The starting design is a 118-residue nanobody (VHH) that sits against a helix and its neighbouring loops on a putative TIGR02646 family protein from Leptotrichia. Both the complexes and the binding outcomes described here are computed, and none has been measured.

The target sequence, which may be one domain of the protein, is: MITEIFLTSCSDENTCGHWKQSDWDNKLFINPVEENPEEYFSYSIRTGKIIPKEEIGLKYEKAIKTIEILNLNENKLCEYRKKYINQIINSIRNFKNDDEKIEIINYFDELPTLKKFLIGNIKIL

The starting nanobody is: QVQLVESGGGLVQAGGSLRLSCAASGSVSSIKSMGWYRQAPGKQRDFLAVILRSGRAIYADSVKGRFTISRDNAKNTAYLQMNSLKVEDTAVYYCAAKSPRDPYGLYWGQGTQVTVSS

A model of the two together, with the target as the first chain:
Amino acid sequence: MITEIFLTSCSDENTCGHWKQSDWDNKLFINPVEENPEEYFSYSIRTGKIIPKEEIGLKYEKAIKTIEILNLNENKLCEYRKKYINQIINSIRNFKNDDEKIEIINYFDELPTLKKFLIGNIKIL
Amino acid sequence: QVQLVESGGGLVQAGGSLRLSCAASGSVSSIKSMGWYRQAPGKQRDFLAVILRSGRAIYADSVKGRFTISRDNAKNTAYLQMNSLKVEDTAVYYCAAKSPRDPYGLYWGQGTQVTVSS
Repeated sequence: MITEIFLTSCSDENTCGHWKQSDWDNKLFINPVEENPEEYFSYSIRTGKIIPKEEIGLKYEKAIKTIEILNLNENKLCEYRKKYINQIINSIRNFKNDDEKIEIINYFDELPTLKKFLIGNIKIL
Repeated sequence: QVQLVESGGGLVQAGGSLRLSCAASGSVSSIKSMGWYRQAPGKQRDFLAVILRSGRAIYADSVKGRFTISRDNAKNTAYLQMNSLKVEDTAVYYCAAKSPRDPYGLYWGQGTQVTVSS
């Protein structure tokens, strides 16, 4: 959820504490208290990248700026998401029933926002 | 609404075996799956295995071949047979069950300690 996307970036060294005042722009930065990250972000299953959900407009620009400021696609983060995605795909590949796949996926309790995205895209897994 | 109680933990020598049990009570007719996790001190909780009501099971790579999950649907109980135990298997082991009311929620047990000595 909000914690997953924003705190994962902050735990990546000490950069979060110093950018907050100079990088906050109420128009271009997603406020996790007031806004739902799921409206702004999607994922690349193949690469583990966080990508904008919209293709143009204010939501797109806010998503791009947030990804840039928080460095959400740093190599270690993308590899972590890829590993998580691959663990889930490998666990469900031998099941035909989407309900059984979703039941299994719910036992993976890391990266809950990414997990929710995968469940919502169960047909292409 | 559902309570999960783990048992069977303890101290065992490396190479040994233990069988954990997880008894479910309360609104148990809603339970479709049960699973096992573990958490070592200072580490994140790790998924180990899940078993569906049908008896089909999935294992994490780290325990595949050594651990076997099973269930007795009449008793609403899941078991984790742990063989060829290693010191690295030392952790608190938690049972979990999927809540039908929350697609992302699990019921959790209190945990049982497993300590593997060398």

Numbering runs sequentially along each chain rather than following an antibody scheme. The target's Y107 lies at the centre of the interface, surrounded by the binder's S33 (CDR1), V50 (CDR2), K98 and L106 (CDR3), and the framework residues Y37 and F47. To one side, CDR2 covers the target's F95 and I104 and reaches the acidic E100, while CDR1 meets the target's E103. Each mutant carries one change to the binder and is compared with the incumbent, meaning the best design up to that point.

P103I, in CDR3, is predicted to diminish binding. The original proline makes a backbone hydrogen bond to the target's N106, and the mutant cannot be placed reliably on the target. Isoleucine could in principle make the same bond, so the loss may come from giving up the proline ring, which restricts the shape of the loop.

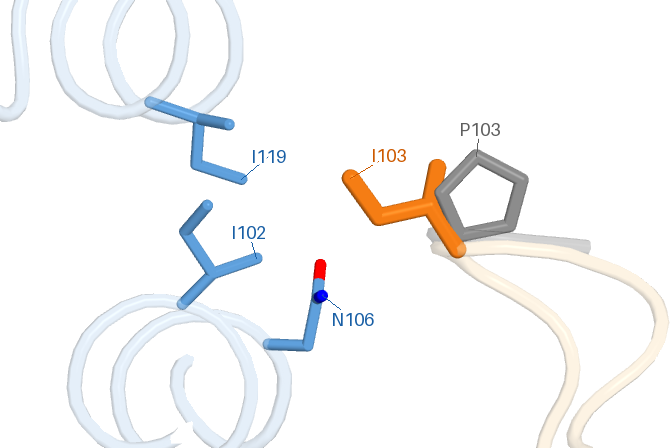
P103I beside the target's I102, N106 and I119, with the old side chain in gray, the new one in orange and target residues in blue. The close-ups each come from a single predicted structure, whose polar contacts are dashed; the description keeps to bonds found in a majority of the models.

For A97M, at the base of CDR3, the predicted effect is negative. The alanine only grazes the target's Y107, and with methionine the docking becomes uncertain. A plausible reading is that there is too little room here for a long side chain.

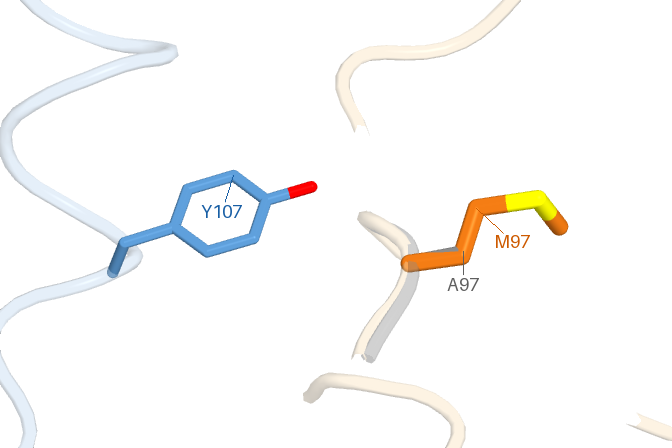
A97M and the target's Y107, with the mutant overlaid on the earlier design's pose.

The CDR2 mutant S54G is expected to be a weaker binder. The serine makes only marginal contact with the target's E100, yet without it the model finds no dependable binding mode. Glycine may make the loop too flexible, although the contacts do not show a cause.

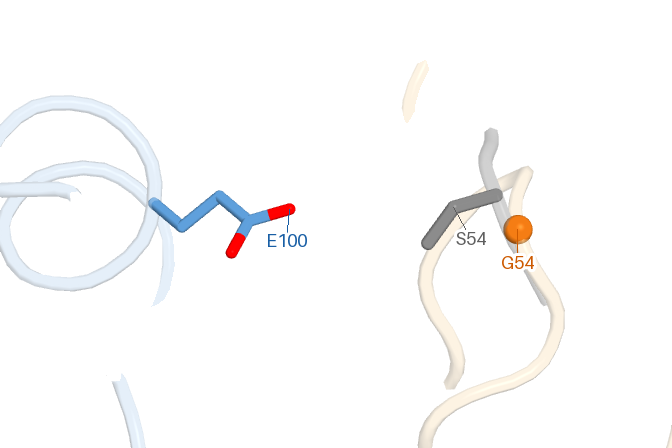
S54G near the target's E100.

R56W, also in CDR2, is predicted to diminish binding. The arginine forms a salt bridge with the target's E100, hydrogen-bonds to the backbone of N94 and lies against F95. Tryptophan offers a broad nonpolar face but no positive charge and much less flexibility. Losing those polar anchors probably explains why the mutant has no well-defined placement.

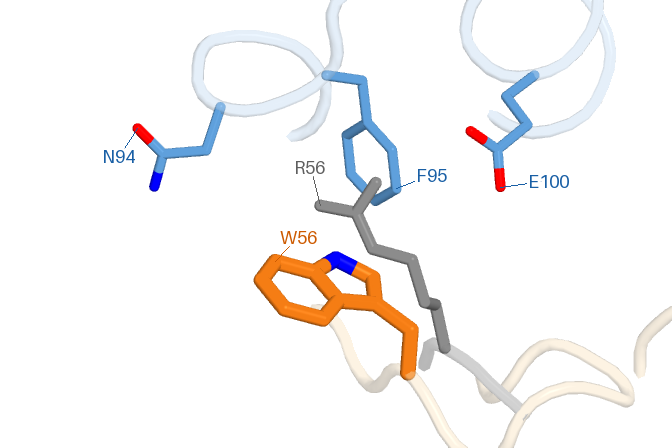
R56W with the target's N94, F95 and E100.

With S54D, the predicted effect is negative, and the modelled complex is again unreliable. The change puts a carboxylate where the serine skims the target's E100, so like charges may repel. That could be only part of the story at this position, since uncharged glycine also does worse than serine.

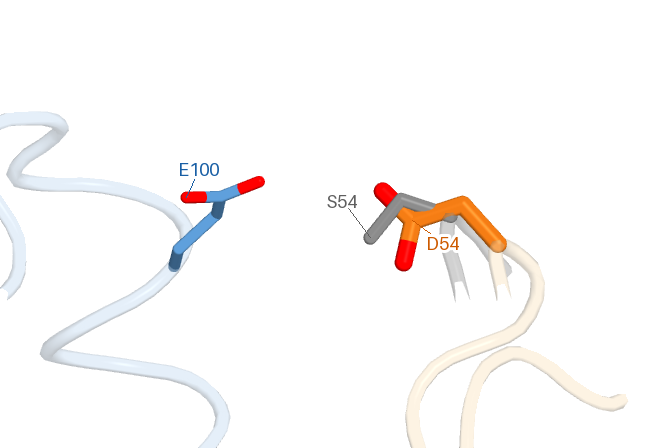
S54D near the target's E100.

G35S, in CDR1, is expected to give a weaker binder. The glycine sits at the edge of contact with the target's Y107, and adding even a small side chain leaves the binding mode in doubt. The glycine may be useful for the space it leaves beside the tyrosine ring.

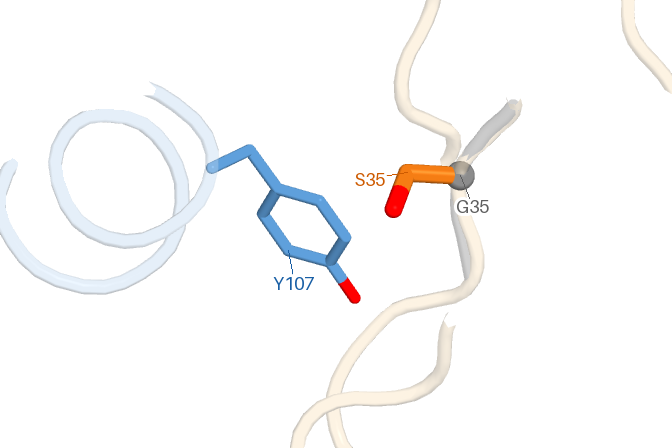
G35S and the target's Y107, with the mutant superimposed on the earlier design's pose.

G35I is predicted to diminish binding, with no trustworthy structure for the complex. A branched hydrophobic residue might seem a good partner for the target's Y107, but only if it fits. With polar serine and nonpolar isoleucine both unfavorable, crowding is a likelier explanation than polarity.

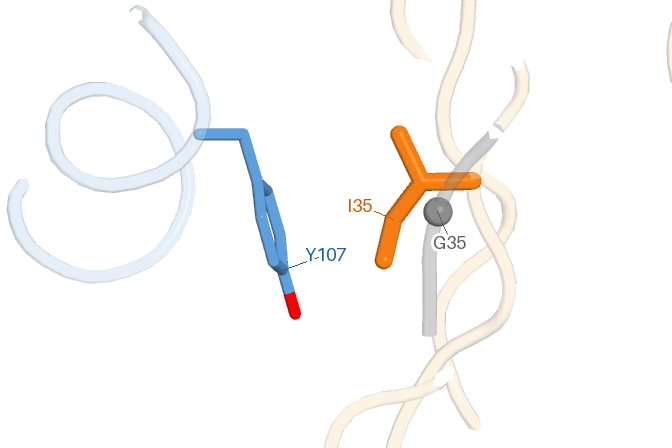
G35I beside the target's Y107.

The predicted effect of S54A is negative, and this mutant also lacks a convincing placement. Alanine adds neither charge nor glycine's flexibility, and differs from serine only by the hydroxyl. Taken together, the changes at 54 suggest that this hydroxyl matters, perhaps for the shape of CDR2. The faint contact with the target's E100 does not explain it.

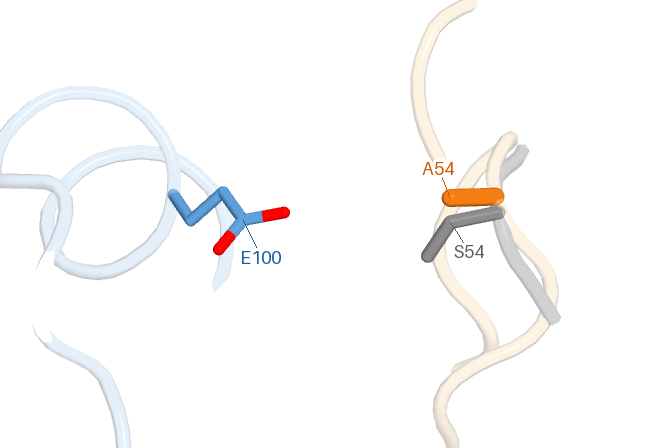
S54A and the target's E100, with the mutant overlaid on the earlier design's pose.

L106Y, in CDR3, is predicted to boost binding. The leucine simply rests against the target's Y107, whereas the tyrosine keeps that contact and adds a hydrogen bond to the backbone of the target's N106. Nearby, the binder's L52 shifts from the target's E103 to I104, V50 loses touch with I104, and M34 loses its backbone hydrogen bond to Y107. The new polar link probably helps to outweigh those losses, and L106Y becomes the incumbent.

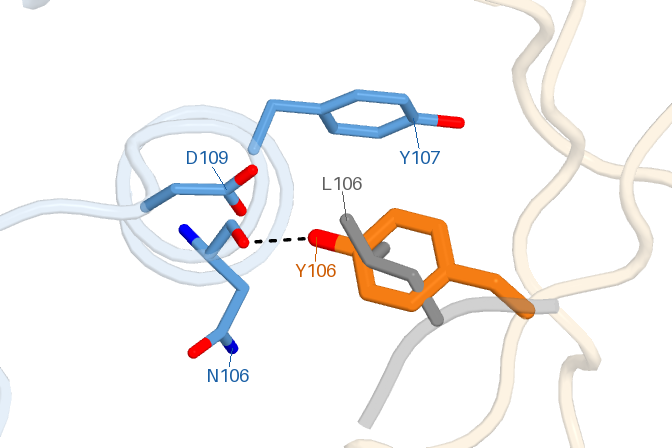
L106Y with the target's N106, Y107 and D109.

K98R, in the same loop, is expected to make a stronger binder. In the incumbent, the lysine contacts the target's Y107 and makes a backbone hydrogen bond to it. Arginine lies along the target's E103, N106 and Y107 and forms a salt bridge with E103, probably because its longer reach and broad guanidinium group suit that carboxylate. The binder's L52 regains contact with E103, while S33 gives up a backbone hydrogen bond to it. K98R is carried forward along with L106Y.

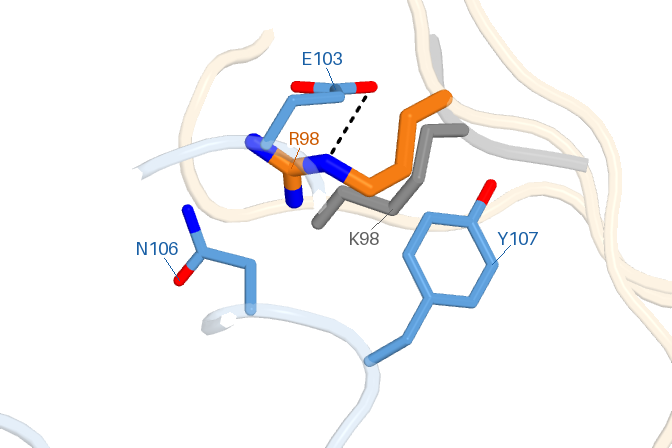
K98R with the target's E103, N106 and Y107.

For I58S, in CDR2, the predicted effect is positive. The isoleucine sits against the target's S91, F95 and I104. Serine still touches F95 and I104 and hydrogen-bonds to the backbone of S91. The binder's framework residue D61 also gains a hydrogen bond to the target's N90, although L52 loses contact with I104. Either the hydroxyl or a closer fit allowed by the smaller side chain could be responsible. The incumbent now carries I58S, K98R and L106Y.

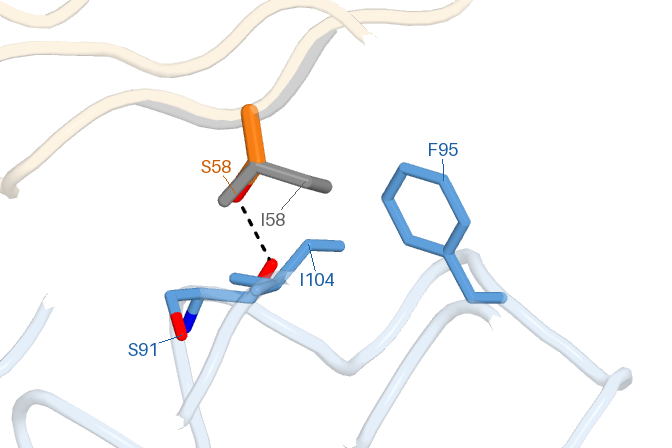
I58S with the target's S91, F95 and I104, with the previous binder overlaid on the new pose.

M34F, in CDR1, is predicted to leave binding about the same. Methionine and phenylalanine both only brush the target's Y107, which suggests that this side chain contributes little to the interface. The binder's R98 picks up a backbone hydrogen bond to Y107 without evident benefit, and the incumbent keeps its methionine.

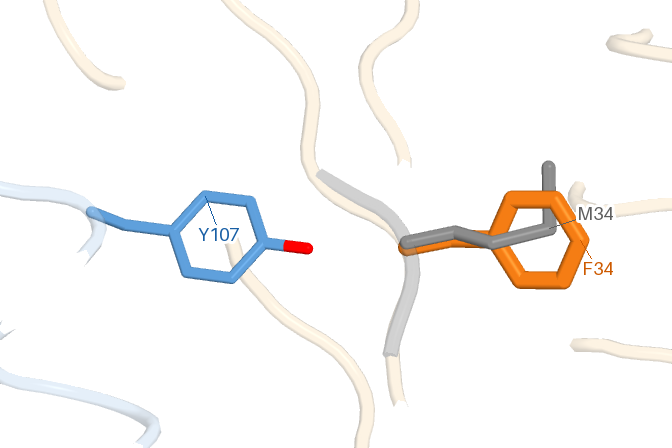
M34F near the target's Y107.

S58F is expected to be a weaker binder than the incumbent. The ring touches the target's S91, I104 and F108, but the serine's hydrogen bond to S91 and its contact with F95 disappear. The binder's L52 regains I104, while F47 loses the target's F108, V50 loses I104, and D61 loses its bond to N90. The phenylalanine seems to make its own contacts by displacing those of its neighbours.

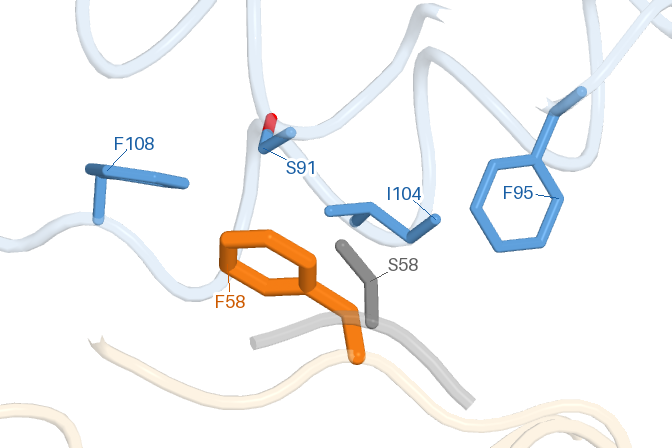
S58F with the target's S91, F95, I104 and F108.

G35R is predicted to diminish binding sharply, and the model cannot settle on a complex. A long, charged side chain now occupies the spot where glycine just reaches the target's Y107. This fits the crowding inferred from serine and isoleucine, perhaps with the added cost of burying a charge.

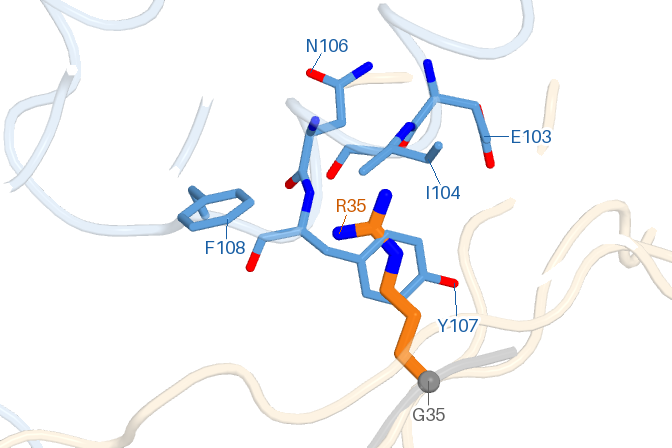
G35R among the target's E103, I104, N106, Y107 and F108, with the mutant superimposed on the earlier design's pose.

With Y106K, the predicted effect is positive. By this stage the binder's tyrosine contributes mainly its hydrogen bond to the backbone of the target's N106. Lysine keeps that bond, lays its aliphatic stem against Y107 and forms a salt bridge with the target's D109. The likely advantage is that it combines the leucine's nonpolar contact and the tyrosine's hydrogen bond with a complementary charge. Lysine replaces tyrosine in the incumbent, alongside I58S and K98R.

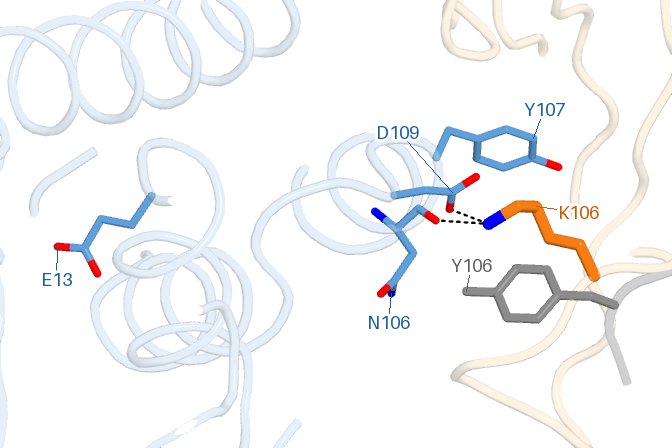
Y106K with the target's E13, N106, Y107 and D109.

S58W is predicted to diminish binding. Like phenylalanine, tryptophan reaches the target's S91, I104 and F108 while giving up the hydrogen bond to S91 and the contact with F95. Once more the binder's V50 comes away from I104 and D61 loses its bond to N90. A new salt bridge between the binder's R45 and the target's D109 does not make up the difference, which supports the idea that bulk at 58 disturbs the surrounding fit.

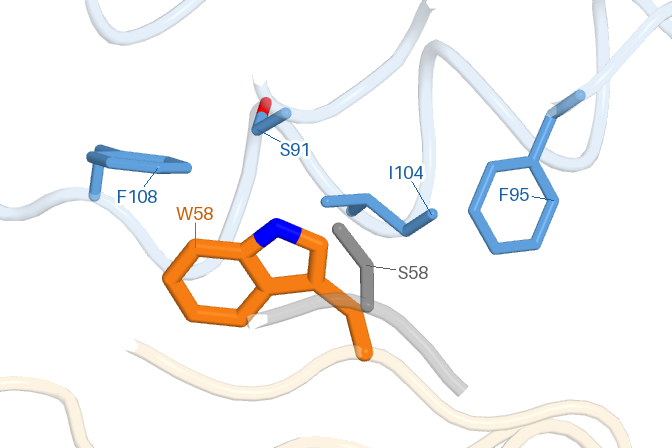
S58W with the target's S91, F95, I104 and F108.

The CDR1 mutant S33H is expected to be a much weaker binder. The serine fits against the target's E103 and Y107 and hydrogen-bonds to both, with its backbone also bonding to Y107. Histidine can make hydrogen bonds too, but its ring is probably too large to reproduce that geometry, and the mutant has no credible docked position.

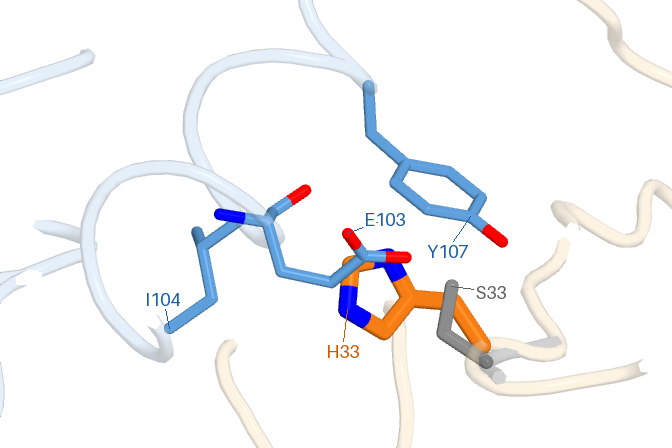
S33H with the target's E103, I104 and Y107, with the mutant overlaid on the earlier design's pose.

For S58A, the predicted effect is roughly neutral. Alanine touches the target's S91, F95 and I104 but cannot make the serine's hydrogen bond to S91, so that bond appears dispensable. Since serine and alanine do equally well and isoleucine, phenylalanine and tryptophan all do worse than serine, small size is the best explanation at this position. The incumbent keeps its serine.

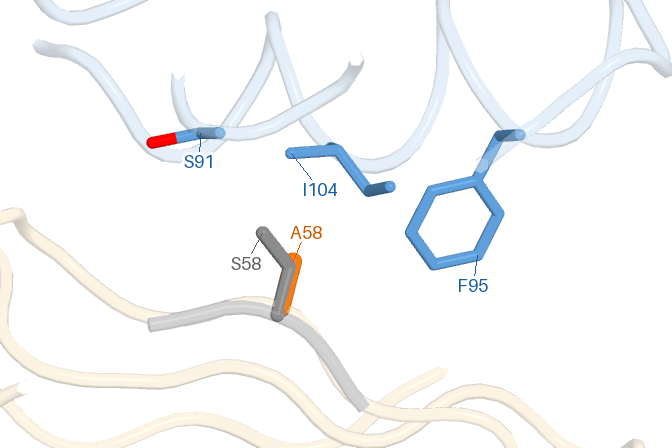
S58A with the target's S91, F95 and I104.

The best design overall carries I58S, K98R and L106K, the last reached by way of tyrosine. It is predicted to bind far more strongly than the starting nanobody, and its interface is modelled with confidence.

Its sequence is: QVQLVESGGGLVQAGGSLRLSCAASGSVSSIKSMGWYRQAPGKQRDFLAVILRSGRASYADSVKGRFTISRDNAKNTAYLQMNSLKVEDTAVYYCAARSPRDPYGKYWGQGTQVTVSS

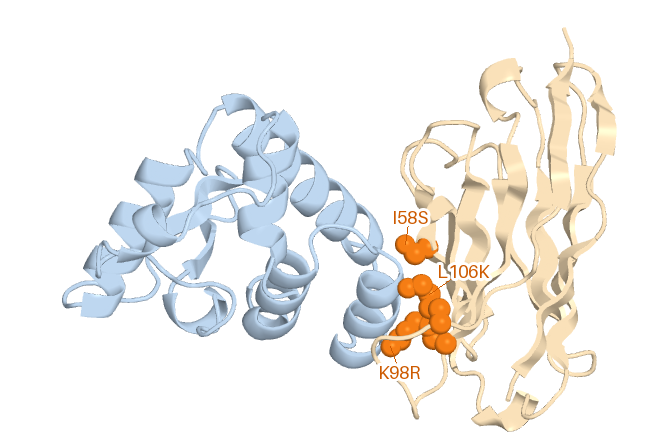
The whole final complex, with the target in pale blue, the binder in pale orange and the side chains that differ from the start shown as orange spheres.

The predictions favor a binder that encloses the target's Y107 closely and matches the acidic residues around it with positive charges. The binder's S33, Y37, F47 and V50 cradle the tyrosine, though of these only S33 is tested. Arginine at binder position 98 pairs with the target's E103, which K32 also bridges in the final model. Lysine at 106 reaches the target's D109 and the backbone of N106, and R56 holds E100 and the backbone of N94. Against the target's S91, F95 and I104, the predictions favor a small residue at binder position 58, either serine or alanine, with D61 bonding to N90 nearby.

The changes to avoid, going by the same models, are mostly added bulk in tight places: a side chain at binder position 35, histidine at 33, methionine at 97, or an aromatic ring at 56 or 58. The binder's S54 and P103 are also best kept, possibly for the sake of loop shape, while position 34 tolerates phenylalanine without gaining from it. A light contact does not make a position free to change, since G35, S54 and A97 hardly meet the target and every replacement tried for them is predicted to weaken binding.